The target is thymidylate synthase from Pseudomonadota: MGQVELRLSDCVRIARDVMARQVGEDVVMLDLARGDYFGLDSVGARVWQLMGEGKTLAEVCNVMMQEYEVSRETIEHDVTMLAEELAARGLIIPG

The starting nanobody, numbered sequentially along its chain: EVQLAESGGGLVEPGGSLRLSCAASGRPISEFTLGWGRQAPGKQRELVATISRLGLIKYVDSVKGRFTISRDNAKNTVYLQMNSLKPEDTAVYYCNARLRNLDEPPSDSWGQGTQVTVSS

Co-folded model of the target and the binder:
């Protein structure tokens, strides 16, 4: 799986082989291809949900700033880093 | 494994303030999403404040503007400053550390709790 760089103008899709379940405000994910479990805290879970709604990463950041006390610089870094980590593991696909 | 120990609870009058501390050991708190939960009698435990590994903070509406979560990674300690306390804030308060990353299975750790009582 190659390294993926994502821009704030990009959208992503959830990979077909990923099962996600909300647990409280968190998400537990099963990567069916590898049989691995992962978790996202409430921040990552919200980002995951918004990406699944088809928002650009910039739009995700806008929503997150309404819900969290955070600078734009911080949330843009966090969202981009999370998206790149998810893409590198095949959990989301650019596009 | 991370171990969590809360302190700073007590009896306080309405409008007063308390500062809760949670000392962690075993693993650095920088690896966790941290939070404070509370459980009032007859109710489910609810997270009221969280701080992510990168410092993003969220509060439930009932405490927003009155409570402040913070952490000191060097001291391996997380804090909850509680101002303008109301009788409705009476509960046992628990420190929470949640392991949520893409490299390890998710897990949760809770402290033993510290009682906060707000009454006249």
């Amino acid at each position: 799986m190659g390294q993926v760089e994502l821009r704030l103008s990009d959208c992503v899709r959830i990979a077909r082989d990923v099962m996600a379940r909300q647990v409280g405000e968190d998400v537990v994910m099963l990567d069916l291809a590898r049989g691995d479990y992962f978790g996202l805290d409430s921040v990552g879970a919200r980002v995951w949900q918004l990406m699944g709604e088809g928002k650009t990463l910039a739009e995700v950041c806008n929503v997150m700033m309404q819900e969290y006390e955070v600078s734009r610089e911080t949330i843009e870094h966090d969202v981009t880093m999370l998206a790149e980590e998810l893409a590198a593991r095949g959990l989301i696909i650019p596009g | 494994e991370v171990q969590l120990a809360e302190s700073g609870g007590g009896l306080v009058e309405p409008g007063g303030s308390l500062r809760l501390s949670c000392a962690a050991s075993g693993r650095p708190i920088s690896e966790f999403t941290l939070g404070w939960g509370r459980q009032a009698p007859g109710k489910q435990r609810e997270l009221v404040a969280t701080i992510s590994r990168l410092g993003l903070i969220k509060y439930v509406d009932s405490v927003k503007g009155r409570f402040t979560i913070s952490r000191d990674n060097a001291k391996n300690t997380v804090y909850l400053q509680m101002n303008s306390l109301k009788p409705e804030d009476t509960a046992v308060y628990y420190c929470n550390a949640r392991l949520r990353n893409l490299d390890e299975p998710p897990s949760d750790s809770w402290g033993q709790g510290t009682q906060v009582t707000v009454s006249s």

However believable they look, all structures and binding effects here are computed, not measured.

## Round 1

What does tyrosine in place of the binder's Arg100 do?

It is predicted to weaken binding, so the starting design remains the parent sequence. Arg100, in CDR3, lies against target Asp26, Gly39, Leu40 and Asp41, forming a salt bridge with Asp26. The variant cannot be placed reliably, perhaps because a rigid ring fits this acidic stretch poorly.

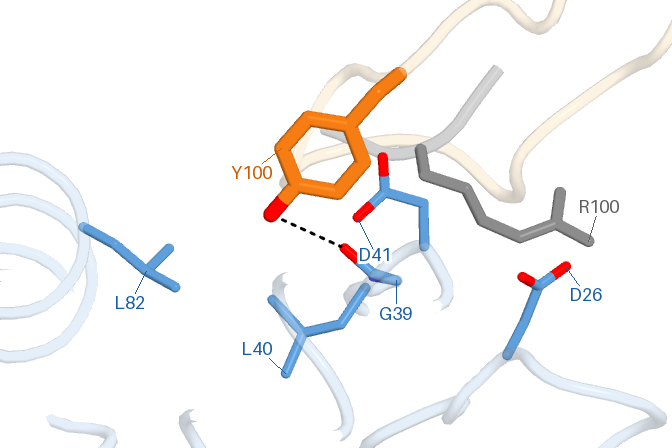
Tyrosine (orange) in place of Arg100 (gray), with target Asp26, Gly39, Leu40 and Asp41 (blue). These views use one predicted model apiece and draw its polar contacts as dashes; the description keeps to bonds found in a majority of the models.

## Round 2

How does the binder fare with phenylalanine in place of Leu102?

It performs about the same in silico and is not kept. In CDR3, Leu102 nestles among target Phe38, Glu85, Leu86 and Arg89. The ring also reaches target Leu40 and Leu82, but binder Asn101 loses its backbone hydrogen bond to target Gly39, possibly cancelling the gain.

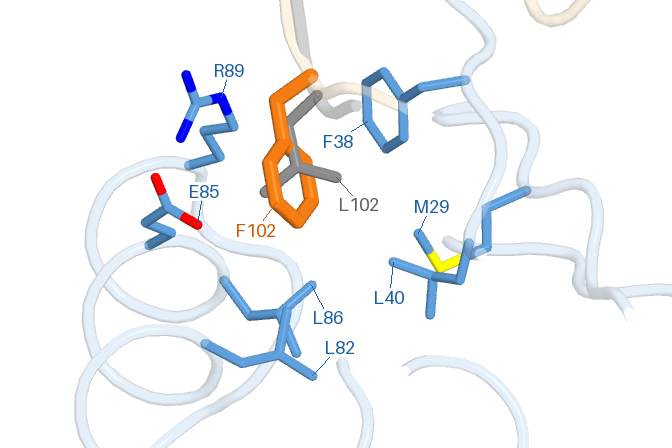
Phenylalanine in place of Leu102, among target Phe38, Leu40, Leu82 and Leu86.

## Round 3

What about serine in place of the same Leu102?

This replacement is far inferior by the score and is dropped. No dependable binding arrangement emerges. Small, polar serine probably cannot cover target Phe38 and Leu86 as leucine does.

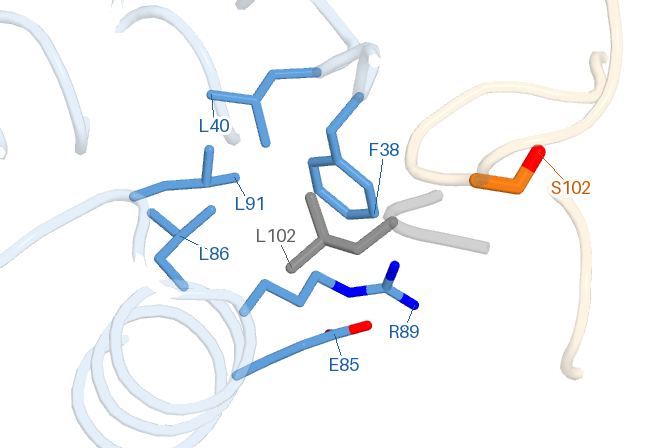
Serine in place of Leu102, near target Phe38, Glu85, Leu86 and Arg89.

## Round 4

What follows from tryptophan in place of Lys58, in the binder's CDR2?

The variant underperforms badly in silico, and lysine stays. Lys58 rests on target Tyr68, whereas tryptophan leaves the complex uncertain. Its bulky indole may not fit where a flexible chain does.

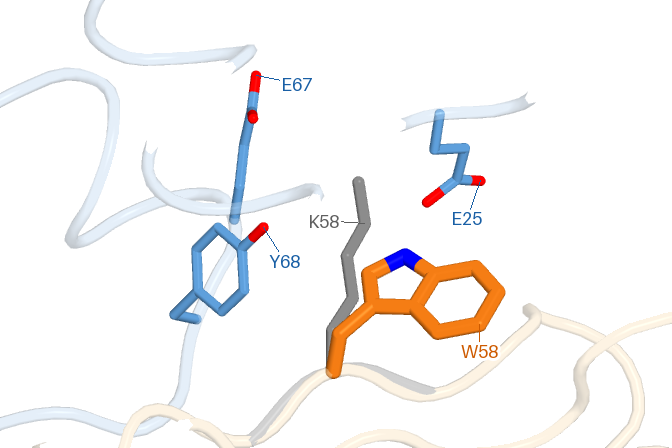
Tryptophan in place of Lys58, overlaid on the parent's pose beside target Glu25, Glu67 and Tyr68.

## Round 5

Suppose the binder takes leucine in place of Ile57 and phenylalanine in place of Leu102?

The pair is inferior by the score and is discarded. The binder docks differently: its CDR2 residue 57, formerly grazing target Tyr68 and Glu69, now meets Gly39 and Leu40, with a backbone hydrogen bond to Gly39. Binder Phe102 ends up against target His77. Since phenylalanine alone is neutral, Leu57 or the combination is the likely cause.

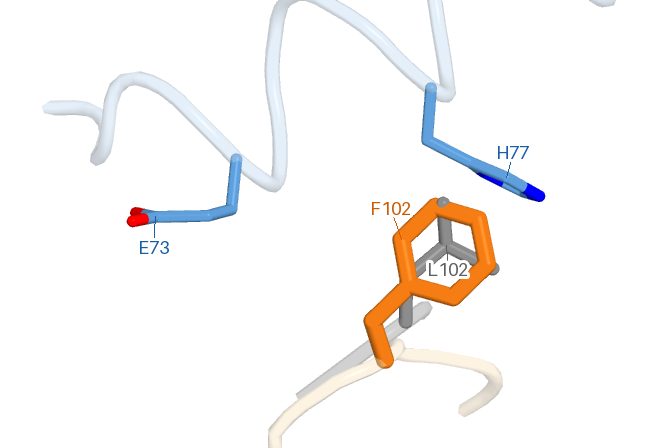
Phenylalanine in place of Leu102, near target Glu73 and His77, with the parent overlaid on the new pose.

## Round 6

How does asparagine in place of the binder's Arg100 compare?

It is predicted to weaken binding greatly, leaving the parent sequence unchanged. With no trustworthy model of the complex, one guess is that asparagine is too short to span target Asp26 and the Gly39 to Asp41 stretch as arginine does.

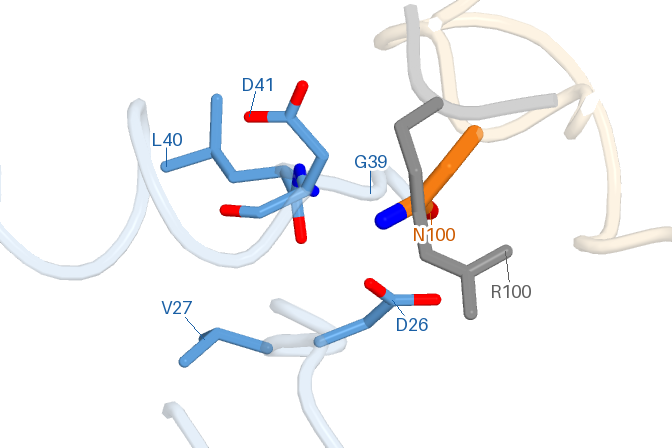
Asparagine in place of Arg100, beside target Asp26, Gly39, Leu40 and Asp41.

## Round 7

What happens with arginine in place of Leu56, in the binder's CDR2?

The variant outperforms the start in silico and becomes the parent sequence. Leu56 touches target Val43, Tyr68 and Val70; arginine keeps only Tyr68, and the binder shifts. Binder Thr33 loses its hydrogen bond and packing with target Asp41, and binder Leu54 moves from target Asp78 to Tyr68. Meanwhile, binder Arg53 gains salt bridges to target Asp41 and Asp78. The benefit thus seems indirect, arising from a neighbour's better charge pairing.

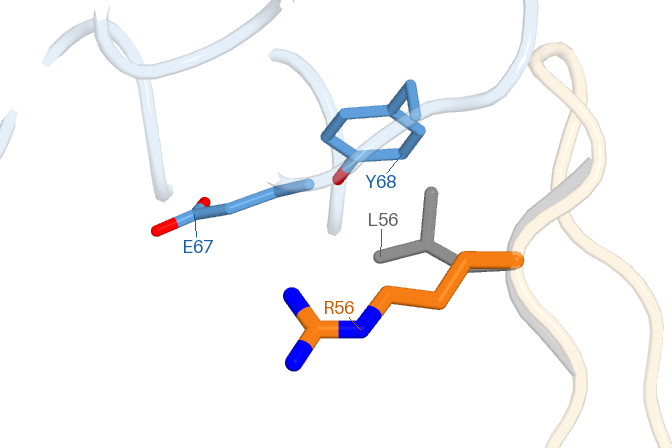
Arginine in place of Leu56, near target Glu67 and Tyr68, with the earlier binder overlaid on the new pose.

## Round 8

Does methionine in place of the binder's Leu54 matter?

Predicted binding hardly changes, and leucine is retained. Methionine preserves leucine's contacts with target Val43 and Tyr68 and adds Val70, Ile75 and Asp78. The cost of ordering a more flexible chain may offset that wider reach.

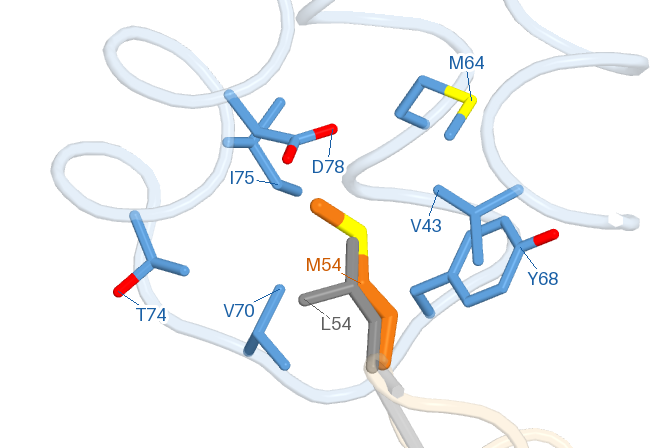
Methionine in place of Leu54, among target Val43, Tyr68, Val70, Ile75 and Asp78.

## Round 9

What if the binder has histidine in place of Ser52 and valine in place of Pro106?

By the score it is far inferior, and neither is kept. Ser52 in CDR2 only brushes target Ser42, Val43 and Tyr68, as Pro106 in CDR3 does target Asp26. These faint contacts do not explain the loss, and the variant's placement is unresolved.

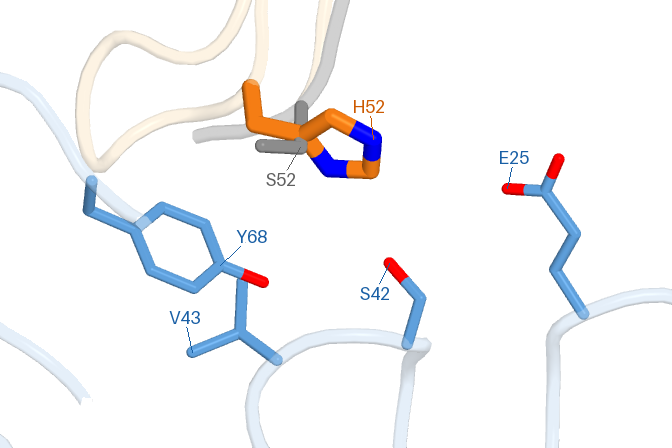
Histidine in place of Ser52, near target Ser42, Val43 and Tyr68.

## Round 10

How do tyrosine in place of Ser52 and asparagine in place of Asp103 affect the binder?

Together they are predicted to weaken binding sharply and are set aside. Asp103 in CDR3 touches target Phe38 and forms a salt bridge with Arg89, which neutral asparagine cannot do. Tyrosine might also crowd position 52, but no credible complex emerges and the effects cannot be separated.

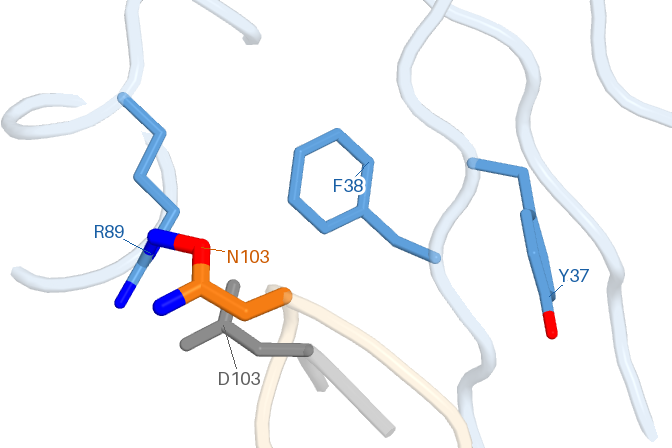
Asparagine in place of Asp103, beside target Tyr37, Phe38 and Arg89.

## Round 11

What comes of histidine in place of Arg98 and glutamine in place of Arg100, both in the binder's CDR3?

This pair is predicted to strengthen binding, and both enter the parent sequence. Each trades a salt bridge with target Asp26 for a hydrogen bond, and His98 also leans on that aspartate. Gln100 retains arginine's packing and adds a backbone hydrogen bond with target Asp41. Binder Arg53 now presses against Asp41 too, while binder Asp103 loses packing with target Arg89 but keeps the salt bridge. Close polar fit may matter more here than charge, though neither replacement can be credited alone.

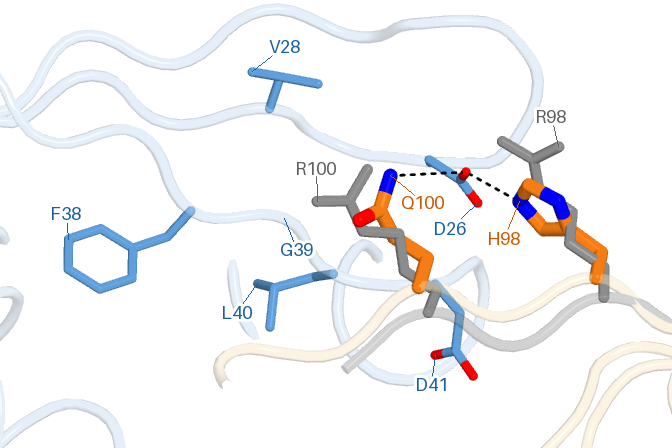
Histidine in place of Arg98 and glutamine in place of Arg100, with target Asp26, Gly39, Leu40 and Asp41.

## Round 12

Where do methionine in place of Leu54 and glutamine in place of Asn101 leave the binder?

It underperforms heavily in silico, so both are dropped. Leu54 sits against target Val43 and Tyr68, while Asn101 in CDR3 just skims target Gly39. The variant has no settled position, and since methionine is tolerated in the previous parent, the contacts offer no clear explanation.

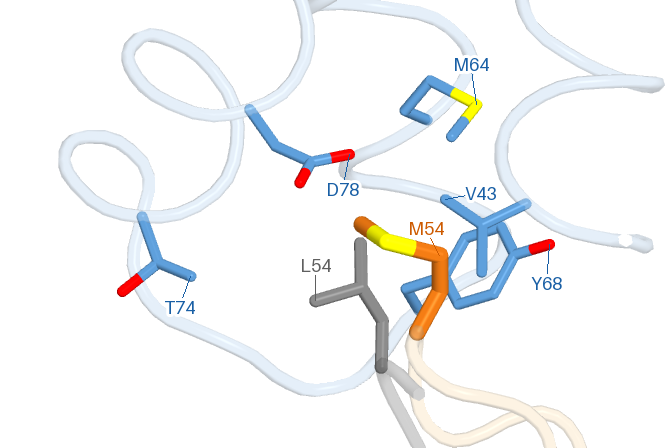
Methionine in place of Leu54, overlaid on the parent's pose near target Val43, Tyr68 and Asp78.

## Round 13

How does the binder respond to tryptophan in place of Arg53 and serine in place of His98?

The result is far inferior by the score and goes no further. Tryptophan cannot reproduce the salt bridges to target Asp41 and Asp78, and serine may fall short of target Asp26. Either could explain why no reliable complex appears.

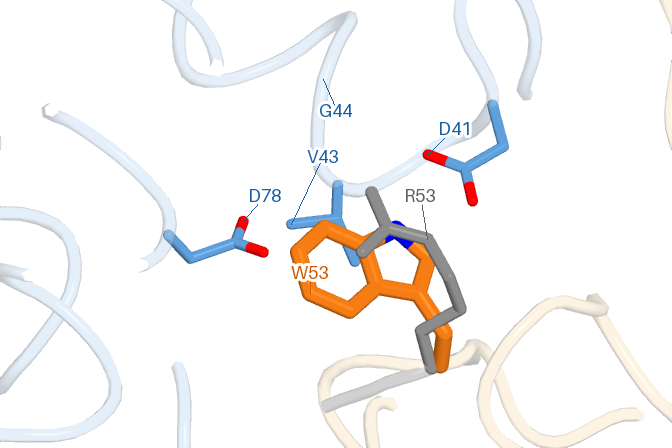
Tryptophan in place of Arg53, set onto the parent's pose beside target Asp41, Val43 and Asp78.

## Round 14

What of a binder with tyrosine in place of Lys58 and arginine in place of Leu102?

Much weaker binding is predicted, and the parent sequence stands. Lys58 by now forms a salt bridge with target Glu25, and Leu102 contacts target Phe38, Leu40, Glu85, Leu86 and Arg89. The variant's docking is uncertain; a charge in that largely hydrophobic patch or a ring at binder position 58 could be responsible.

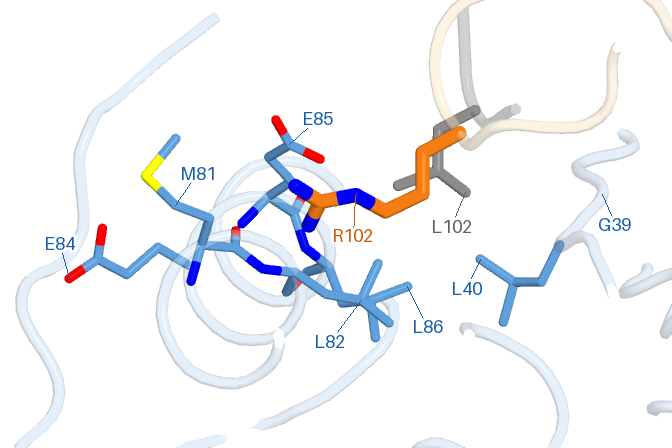
Arginine in place of Leu102, laid onto the parent's pose near target Leu40, Leu82, Glu85 and Leu86.

## Round 15

What do leucine in place of Arg53 and alanine in place of Asn101 do to the binder?

They make it markedly inferior by the score and are not adopted. No convincing arrangement is found. Losing Arg53's pairing with target Asp41 and Asp78 plausibly costs more than altering Asn101's light touch on target Gly39, but neither is tested alone.

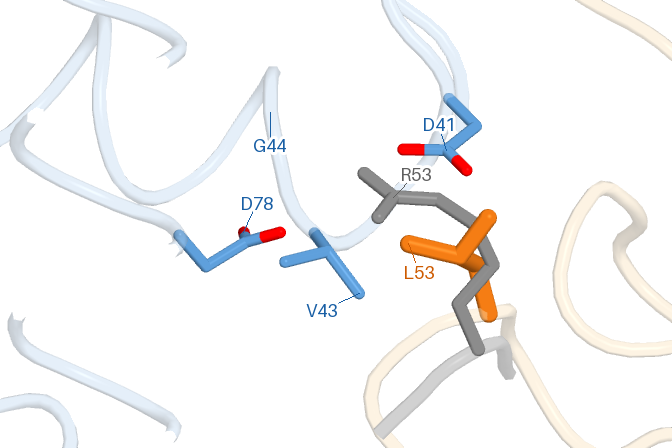
Leucine in place of Arg53, overlaid on the parent's pose with target Asp41, Val43 and Asp78.

## Round 16

And if the binder carries alanine in place of Lys58 and glutamine in place of Asn101?

It is about level by the score and is not carried forward. The salt bridge to target Glu25 disappears, while residue 101 still only grazes target Gly39. Binder Gln100 loses its hydrogen bonds to target Asp26 and Asp41, and binder Leu102 leaves target Leu40. The contacts do not explain why these losses cost so little.

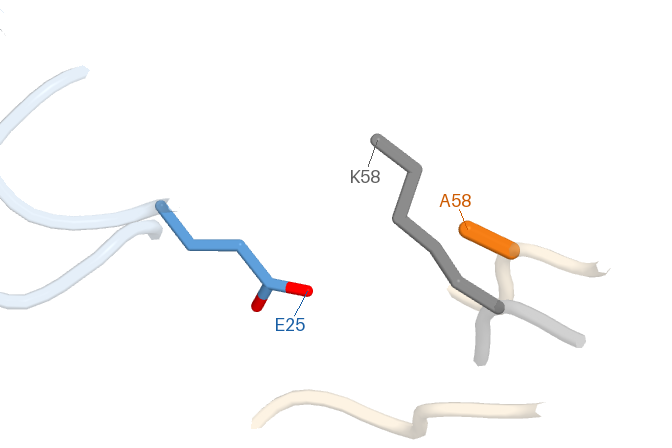
Alanine in place of Lys58, with target Glu25.

## Round 17

How does a binder with phenylalanine in place of both Arg53 and Leu102 perform?

It underperforms by a wide margin in silico and is rejected. Its placement is unclear. Phenylalanine at 102 is tolerated in the starting design, so suspicion falls on the lost salt bridges to target Asp41 and Asp78, although that tolerance may not extend to this parent.

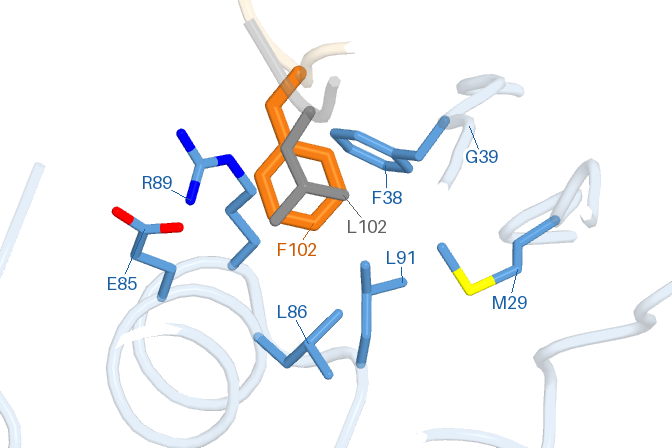
Phenylalanine in place of Leu102, set onto the parent's pose among target Phe38, Glu85, Leu86 and Arg89.

## Round 18

What is the effect of tyrosine in place of Gly55, in the binder's CDR2?

Binding is predicted to weaken greatly, so glycine stays. Neither residue touches the target consistently, yet the binder shifts and its Arg53 loses the salt bridge to target Asp78. Glycine may permit a loop shape that positions this arginine.

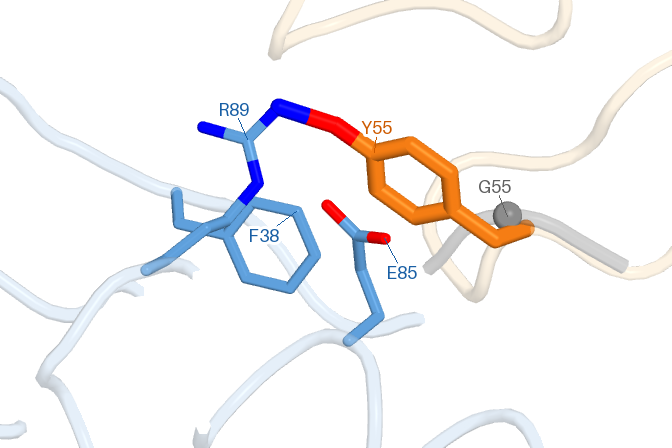
Tyrosine in place of Gly55, with target Phe38, Glu85 and Arg89 and the parent overlaid on the new pose.

## Round 19

What happens with phenylalanine in place of Leu102 and asparagine in place of Asp103 in the binder?

This combination is far inferior by the score and is discarded. It enlarges the side chain facing target Phe38 and Leu86 and removes the charge paired with target Arg89. Either may contribute, as the complex cannot be modelled with confidence.

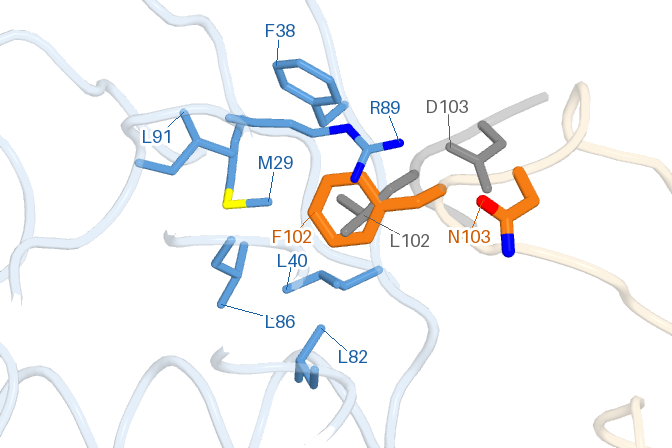
Phenylalanine in place of Leu102 and asparagine in place of Asp103, near target Phe38, Leu40, Leu86 and Arg89.

## What the predictions favor

The best design overall is: EVQLAESGGGLVEPGGSLRLSCAASGRPISEFTLGWGRQAPGKQRELVATISRLGRIKYVDSVKGRFTISRDNAKNTVYLQMNSLKPEDTAVYYCNAHLQNLDEPPSDSWGQGTQVTVSS

It carries arginine in place of Leu56, histidine in place of Arg98 and glutamine in place of Arg100. It is far superior to the start by the score, and its interface is modelled with confidence.

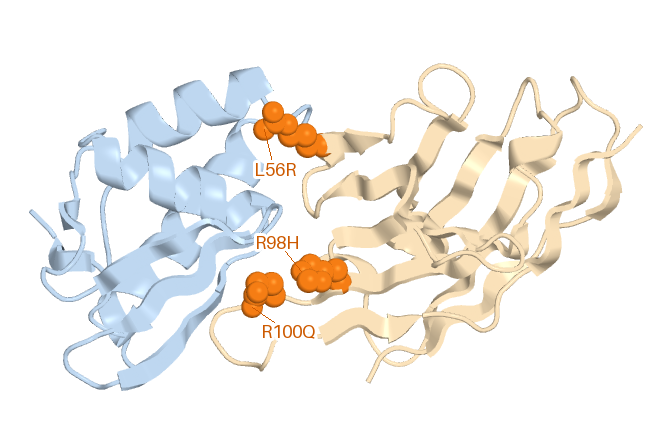
The final complex, with the target pale blue, the binder pale orange and side chains differing from the start as orange spheres.

In the binder's CDR2, the predictions favor a positive Arg53 between target Asp41 and Asp78, a hydrophobic residue at 54 against target Val43 and Tyr68, glycine at 55, and Arg56 beside target Tyr68. The bridge from binder Lys58 to target Glu25 appears dispensable.

In CDR3, they favor the polar pair His98 and Gln100 at target Asp26, with Gln100 lying along target Gly39 to Asp41. They also favor a hydrophobic Leu102 in the patch around target Phe38, Leu40 and Leu86, and probably an acidic residue at 103 facing target Arg89.

They disfavor tyrosine at binder position 55, tryptophan at 58, tyrosine or asparagine at 100, and serine at 102. Rings at 52 and removal of the charge at 53 or 103 also look best avoided, though that evidence comes only from paired replacements.